Biochemist: What are the two sequences?

Structural biologist: The target is an AA1-like domain-containing protein from Lasiodiplodia, possibly a single domain of it: MKFITAAAATAAAALLNAAAALAPPTPSSDPSVVATYLIQDFLIGFVDNVVSFKVGMINGETAAECSTSGSAVVSNQSYTCNNSYFSFTLDTDELPFNLTLRENWDQGPIAGSTLIFYHSQNVVIQLRYVE

The starting design is a helical minibinder of 78 residues: MSEAQQEVRDIMSNYGLTDEEGSFIYGYAVKVLGVSPEEAVSAIKELAERLEEEEGIVEIDPEDFLYDLKEFVKELRQ

Predicted structure:
Amino acid sequence: MKFITAAAATAAAALLNAAAALAPPTPSSDPSVVATYLIQDFLIGFVDNVVSFKVGMINGETAAECSTSGSAVVSNQSYTCNNSYFSFTLDTDELPFNLTLRENWDQGPIAGSTLIFYHSQNVVIQLRYVE
Amino acid sequence: MSEAQQEVRDIMSNYGLTDEEGSFIYGYAVKVLGVSPEEAVSAIKELAERLEEEEGIVEIDPEDFLYDLKEFVKELRQ
């Protein structure tokens, strides 16, 4: 398990969040969510055959940079990011587009999806174990 | 840039879209919907005129337009 930046920062913060301390305890923390990222700098150009974005961590660091490389943008084709633990698909057959991000962890792959469009900014995506 | 791509940008600008949004719509038509550049210009122009004439639309939302364009192209291919 990577108990490092994403898990350590969010796990400790979830129990120590000052806003949570001021409100009634919430049962709403979804235990199935393994990691939360931001999709940043999302760019899609069908003439240029490019999809690119960054996988941002809450602390402002970048976990991965993802892009299609040198090929046509193919709906639902898997593309590997610059960090080989991450890969993504983009479903362009539906509107709005559906971005699925996958990350390989030691305990098994995690994945999550979000709706995204041409000019979306800083979109949250939550990953869960793939069964 | 191709003449067809520029023509789509010009058409879309009449409905409040930026050049970048026009290029995005053109690229979707040609690369995702698989129409020729000339068919893209014709379909985009006809759909925009239909929306303006029948619904009074003077500004286009690019996401809604792409949805309508996808359905419009399907109908043309039948």

All structures and binding outcomes here are computed predictions rather than measurements.

Biochemist: Where does the binder sit?

Structural biologist: On a largely hydrophobic patch. Its helix 2 lies against the target's Ile44, Phe46, Val47, Phe97, Phe117 and Tyr118, while helix 4 meets Asp93, Leu95 and Phe117. Helix 1 also reaches Val47.

Biochemist: Taking binder substitutions in turn, each made on the running best, what does Gln5Glu do?

Structural biologist: Gln5, in helix 1, rests against the target's Val47. Predicted affinity holds about level, and the starting design remains the running best. The pose shifts and the glutamate only grazes Val47, suggesting that this contact contributes little.

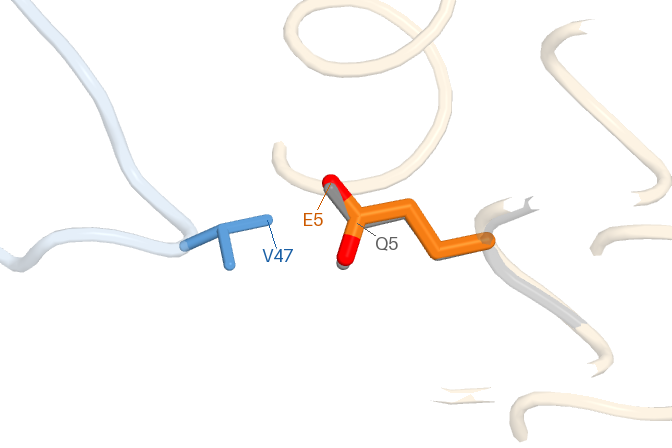
Gln5Glu beside the target's Val47, with the old side chain gray, the new one orange and target residues blue. These views use one predicted model apiece and draw its polar contacts as dashes; the text follows the consensus of the predictions, so the two can differ.

Biochemist: And Leu66Lys?

Structural biologist: Leu66, in helix 4, packs against the target's Phe117. Predicted affinity falls sharply, and no reliable pose emerges. A charged amine is probably costly to bury beside that ring.

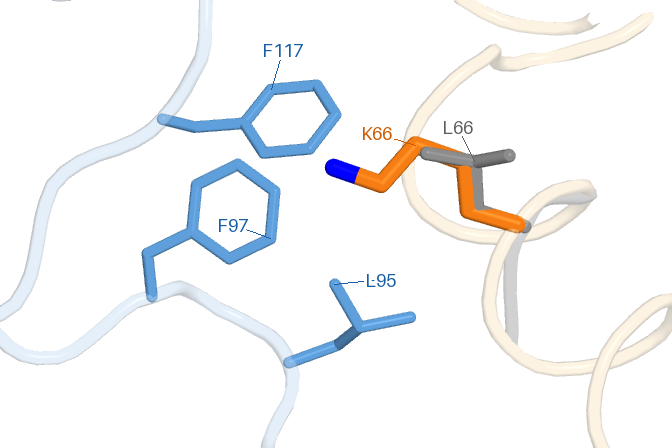
Leu66Lys with the target's Leu95, Phe97 and Phe117.

Biochemist: What about Leu66Tyr?

Structural biologist: This replaces the same Phe117 contact with an aromatic side chain. Again there is a large fall in predicted affinity, with the binder's placement uncertain. The rigid ring and its hydroxyl may not fit a space that suits leucine.

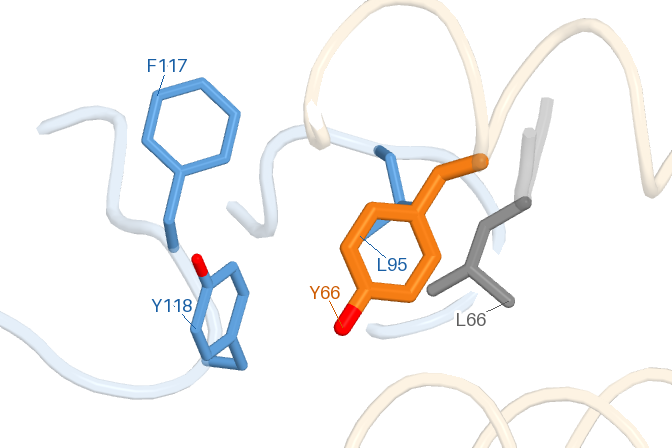
Leu66Tyr with the target's Leu95, Phe117 and Tyr118.

Biochemist: What happens with Gln5Tyr?

Structural biologist: The glutamine on the target's Val47 becomes a ring, and predicted affinity falls. Tyrosine keeps that contact, and the binder's Met1 joins it, so the contacts don't explain the loss.

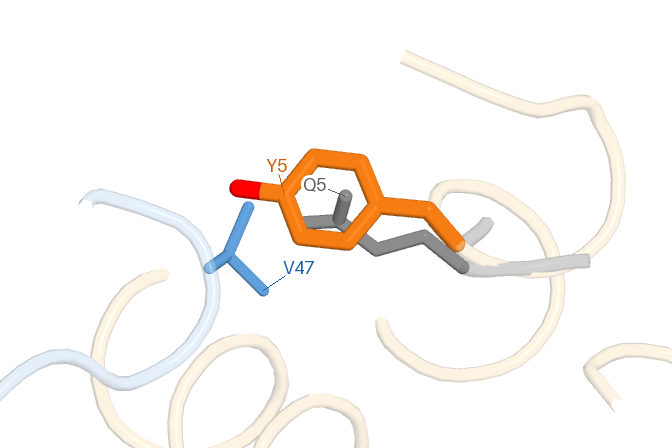
Gln5Tyr beside the target's Val47.

Biochemist: How do Lys31Arg and Lys70Leu fare together?

Structural biologist: Lys31, in helix 2, lies on the target's Phe46, and Lys70, in helix 4, hydrogen-bonds to the backbone of its Asp93. The pair lowers predicted affinity and leaves the pose in doubt. Leucine's side chain cannot make that bond, but the arginine could also be responsible.

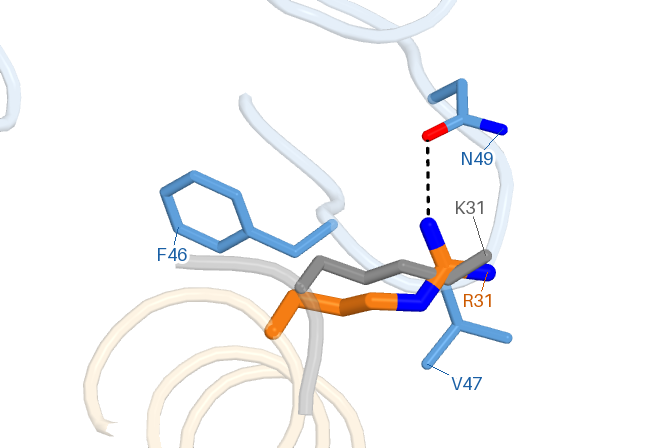
Lys31Arg with the target's Phe46, Val47 and Asn49.

Biochemist: What does Phe24Met do?

Structural biologist: Phe24, in helix 2, nestles among the target's Ile44, Phe46, Phe97, Phe117 and Tyr118. Predicted affinity falls steeply, with no dependable pose. Methionine is hydrophobic too, but presumably cannot fill this aromatic pocket as a flat ring does.

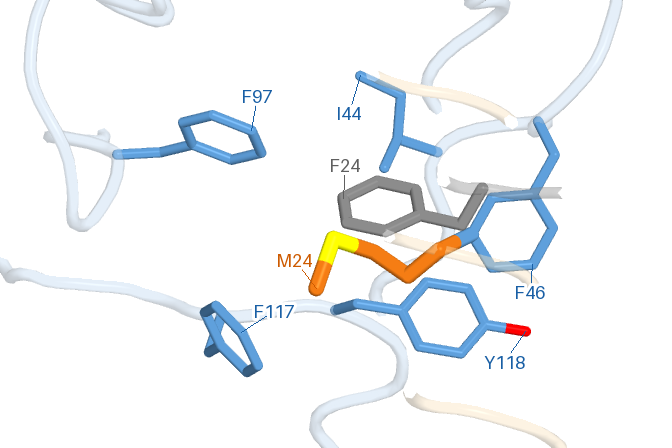
Phe24Met among the target's Ile44, Phe46, Phe97, Phe117 and Tyr118.

Biochemist: And Val32Ala with Glu63Gly?

Structural biologist: Val32, in helix 2, touches the target's Phe46, and Glu63, in helix 4, touches its Phe117. This variant's predicted affinity falls. Alanine makes no lasting contact, and glycine hardly reaches Phe117. Lost packing at either position could account for it, as could glycine loosening the helix.

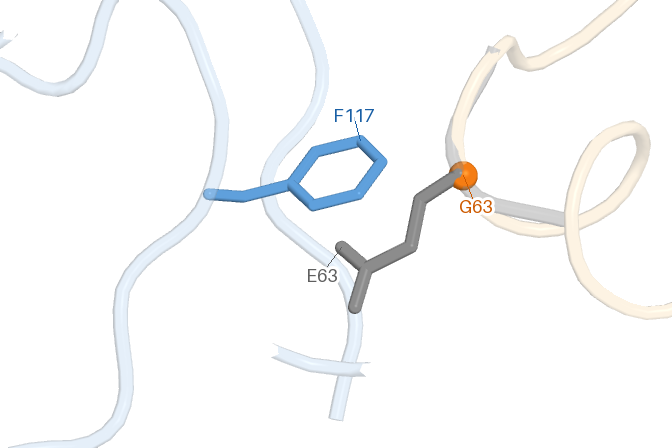
Glu63Gly beside the target's Phe117.

Biochemist: What about Lys70Pro?

Structural biologist: Here the lysine bonded to the target's Asp93 backbone is changed alone. Predicted affinity falls a long way, and the complex has no trustworthy pose. Proline cannot supply that hydrogen bond and probably distorts helix 4 as well.

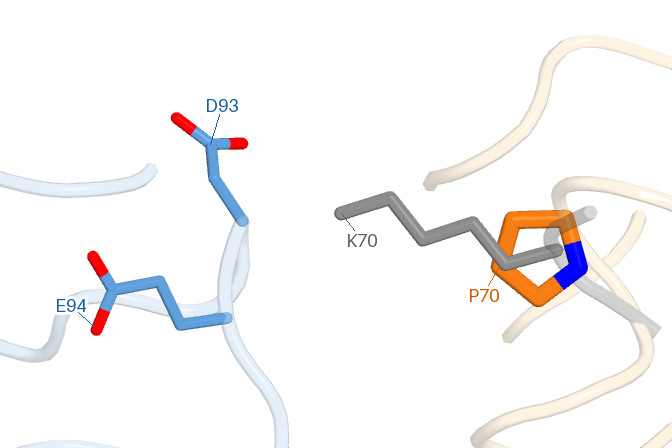
Lys70Pro with the target's Asp93 and Glu94.

Biochemist: What comes of Val32Tyr with Glu63Leu?

Structural biologist: The old residues contact the target's Phe46 and Phe117, respectively. The result is a steep fall in predicted affinity, without a settled pose. Crowding by a new side chain is plausible, but this variant alone cannot say which.

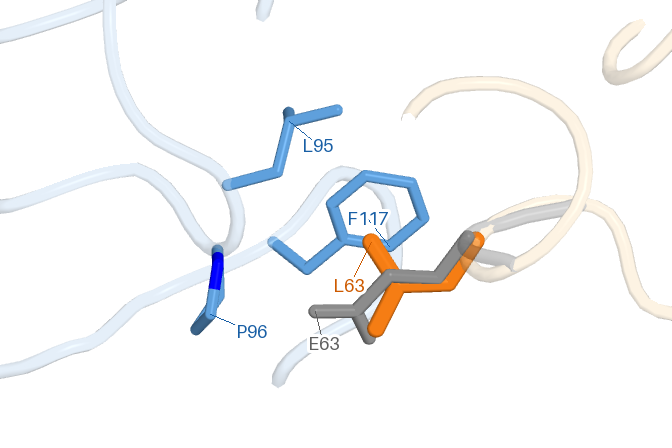
Glu63Leu with the target's Leu95, Pro96 and Phe117.

Biochemist: And Tyr28Gly with Tyr67Ala?

Structural biologist: Tyr28, in helix 2, covers the target's Phe46, Leu95 and Phe97, while Tyr67, in helix 4, leans on Leu95. Predicted affinity falls heavily, and the binder cannot be placed reliably. Removing both rings likely strips away much of the hydrophobic packing, though their shares cannot be separated.

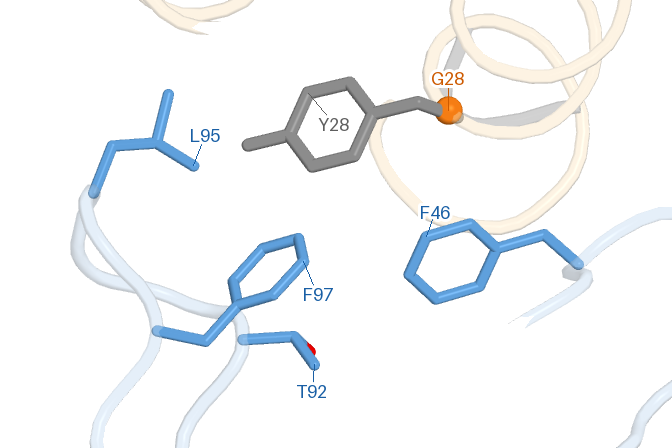
Tyr28Gly with the target's Phe46, Thr92, Leu95 and Phe97.

Biochemist: How does Leu66Met compare?

Structural biologist: The leucine on the target's Phe117 becomes a flexible thioether. Predicted affinity is essentially unchanged, so the starting design is still the running best. Methionine touches both Leu95 and Phe117. Elsewhere, the binder's Glu21 picks up the target's His119, and Phe24 loses Phe117. Given the lysine and tyrosine results, position 66 seems to want a nonpolar chain of about leucine's size.

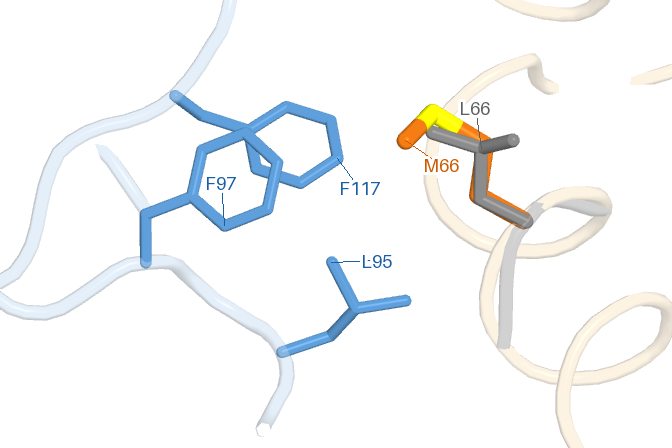
Leu66Met with the target's Leu95, Phe97 and Phe117.

Biochemist: What about Phe24Trp?

Structural biologist: This enlarges the ring sitting in the target's aromatic pocket. A large fall in predicted affinity follows, with no credible pose. The indole is probably too big, so aromatic character alone appears insufficient.

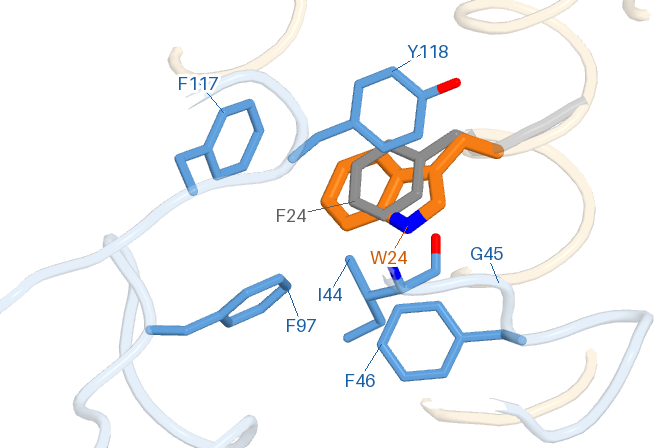
Phe24Trp with the target's Ile44, Gly45, Phe46, Phe97, Phe117 and Tyr118.

Biochemist: And Glu63Leu by itself?

Structural biologist: Glu63 lies against the target's Phe117. Predicted affinity rises sharply, and this variant becomes the running best. Leucine packs against Leu95, Pro96 and Phe117, and the binder's Leu66 now reaches Leu95 too. It likely helps by replacing a charge with hydrocarbon on a greasy surface. This also points to Val32Tyr as the problem in the earlier pair.

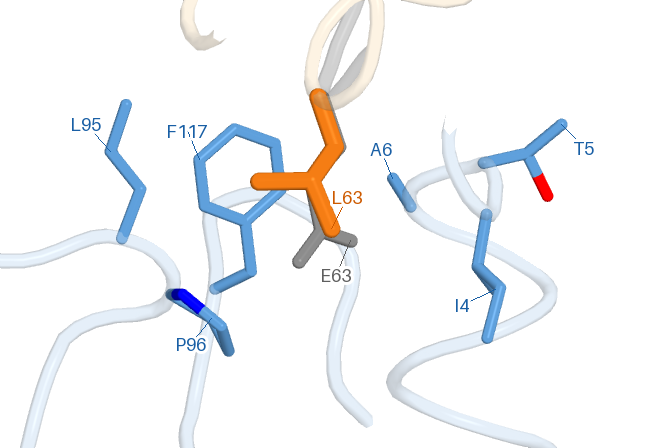
Glu63Leu with the target's Leu95, Pro96, Phe117 and nearby residues.

Biochemist: What does Leu63Ile do from there?

Structural biologist: It swaps the leucine on the target's Leu95, Pro96 and Phe117 for its isomer. Predicted affinity falls sharply, and the pose becomes uncertain. Isoleucine branches closer to the backbone, which may spoil the fit or strain the helix. Hydrophobicity alone does not seem enough.

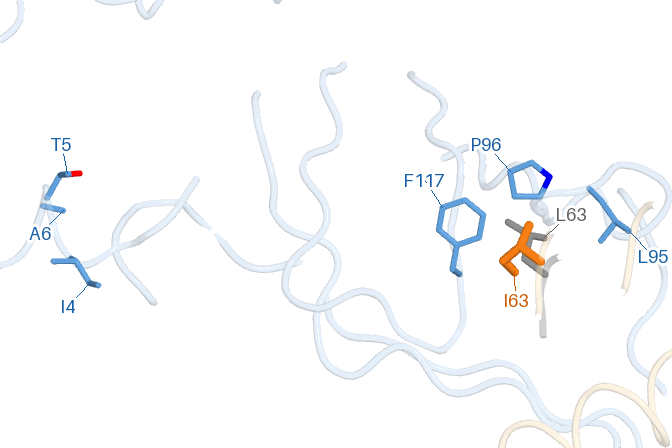
Leu63Ile with the target's Leu95, Pro96, Phe117 and nearby residues.

Biochemist: How about Glu21Asp with Asp61Thr?

Structural biologist: In the running best, Glu21 of helix 2 packs against the target's Tyr118 and hydrogen-bonds to its His119. Asp61, in the loop before helix 4, has no consistent contact. Together the substitutions lower predicted affinity. Aspartate hydrogen-bonds to Tyr118 instead, threonine stays unengaged, and the binder's Pro62 gains Tyr118. The shorter acid's loss of His119 may matter, but so may the loop change.

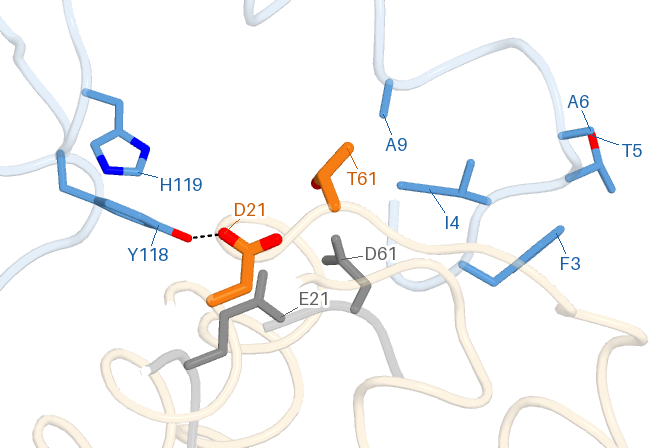
Glu21Asp and Asp61Thr with the target's Tyr118, His119 and N-terminal residues including Phe3 and Ile4.

Biochemist: And Phe24Tyr?

Structural biologist: This adds just a hydroxyl to the ring enclosed by the target's Ile44 and its aromatic neighbors. Predicted affinity falls steeply, and no convincing pose remains. The pocket may offer neither room nor a partner for that group. With methionine and tryptophan also disfavored, it appears closely matched to phenylalanine.

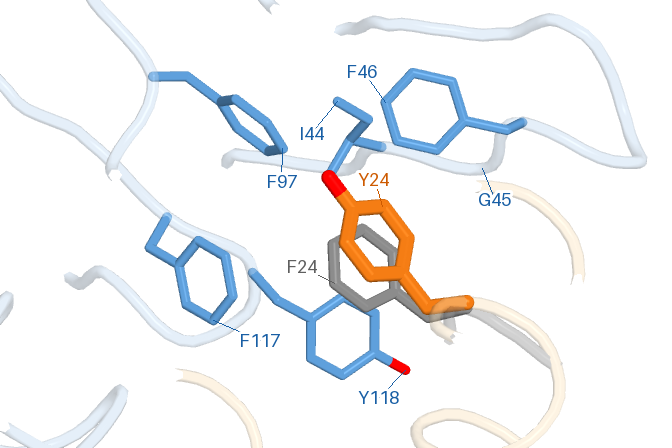
Phe24Tyr with the target's Ile44, Gly45, Phe46, Phe97, Phe117 and Tyr118.

Biochemist: What happens with Tyr28Phe and Glu55Lys?

Structural biologist: Tyr28 spans the target's Phe46, Leu95 and Phe97, whereas Glu55, in helix 3, makes no stable contact. Predicted affinity falls. Phenylalanine keeps the same partners and lysine gains none, so the contacts leave it unexplained. Either the missing hydroxyl or the reversed charge could be the cause.

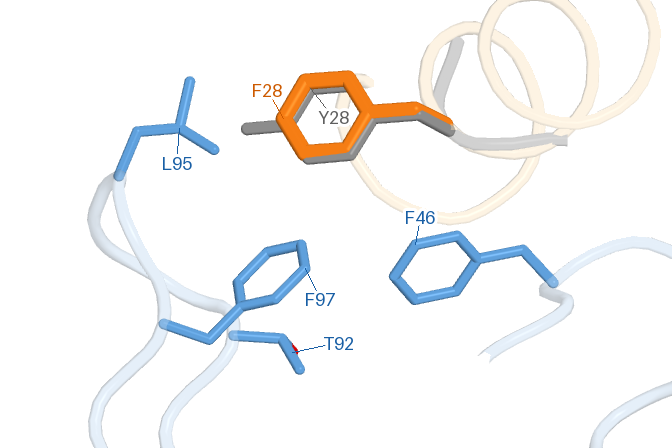
Tyr28Phe with the target's Phe46, Thr92, Leu95 and Phe97.

Biochemist: And Asp61Leu with Pro62Leu?

Structural biologist: Asp61 has no regular partner on the target, and Pro62, at the start of helix 4, touches Phe117. Predicted affinity rises, and both substitutions join Leu63 in the running best. Leu61 packs against the target's Lys2, Phe3 and Ile4, and Leu62 against Phe117 and Tyr118. The binder's Lys31 also gains a hydrogen bond to the Phe46 backbone. A wider hydrophobic interface is the likely reason, though neither leucine can be credited separately.

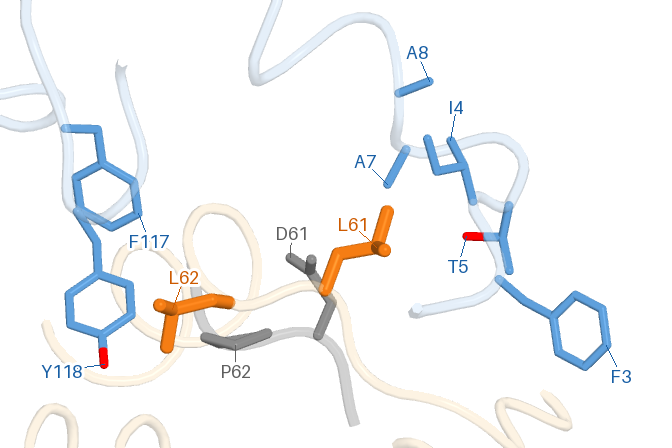
Asp61Leu and Pro62Leu with the target's Phe3, Ile4, Phe117, Tyr118 and nearby residues.

Biochemist: What about Gly27Ala with Leu63Gln?

Structural biologist: Gly27, in helix 2, just brushes the target's Phe46 and Val47, while Leu63 sits on Leu95, Pro96 and Phe117. There is a large fall in predicted affinity, and no pose can be trusted. Glutamine returns a polar group to a hydrophobic spot, and alanine's methyl may crowd Phe46. Either could be responsible.

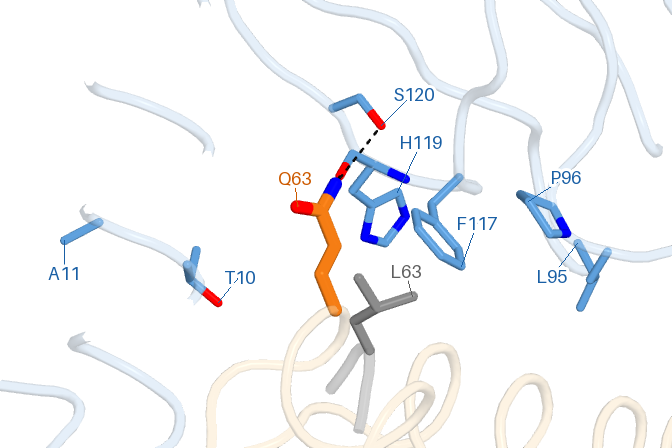
Leu63Gln with the target's Leu95, Pro96, Phe117 and nearby residues.

Biochemist: Which design comes out best overall?

Structural biologist: The one carrying Asp61Leu, Pro62Leu and Glu63Leu. Its predicted affinity is far above the starting design's, and its interface is modelled with confidence. Its sequence is: MSEAQQEVRDIMSNYGLTDEEGSFIYGYAVKVLGVSPEEAVSAIKELAERLEEEEGIVEILLLDFLYDLKEFVKELRQ

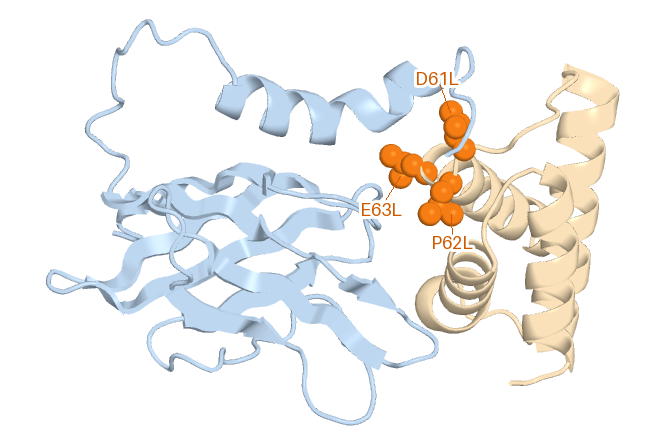
The final complex, with the target pale blue, the binder pale orange and side chains that differ from the start as orange spheres.

Biochemist: So what does this target want from a binder?

Structural biologist: The predictions favor closely fitted hydrophobic side chains on helices 2 and 4. Binder position 24 wants phenylalanine in the pocket formed by the target's Ile44, Phe46, Phe97, Phe117 and Tyr118. Position 63 wants leucine against Leu95, Pro96 and Phe117, and position 66 takes leucine or methionine. Leucines at 61 and 62, as a pair, extend the interface toward the target's N-terminus and Tyr118.

They also favor keeping the binder's Tyr28 and Tyr67 over the target's Leu95, Val32 on Phe46, and Lys31 and Lys70 bonded to the target's backbone, although most of that evidence comes from paired substitutions. They argue against methionine, tryptophan or tyrosine at 24, isoleucine at 63, lysine or tyrosine at 66, proline at 70, and tyrosine at 5 or, by inference, at 32. On this surface, predicted affinity seems to depend on a side chain's shape as much as on its hydrophobicity.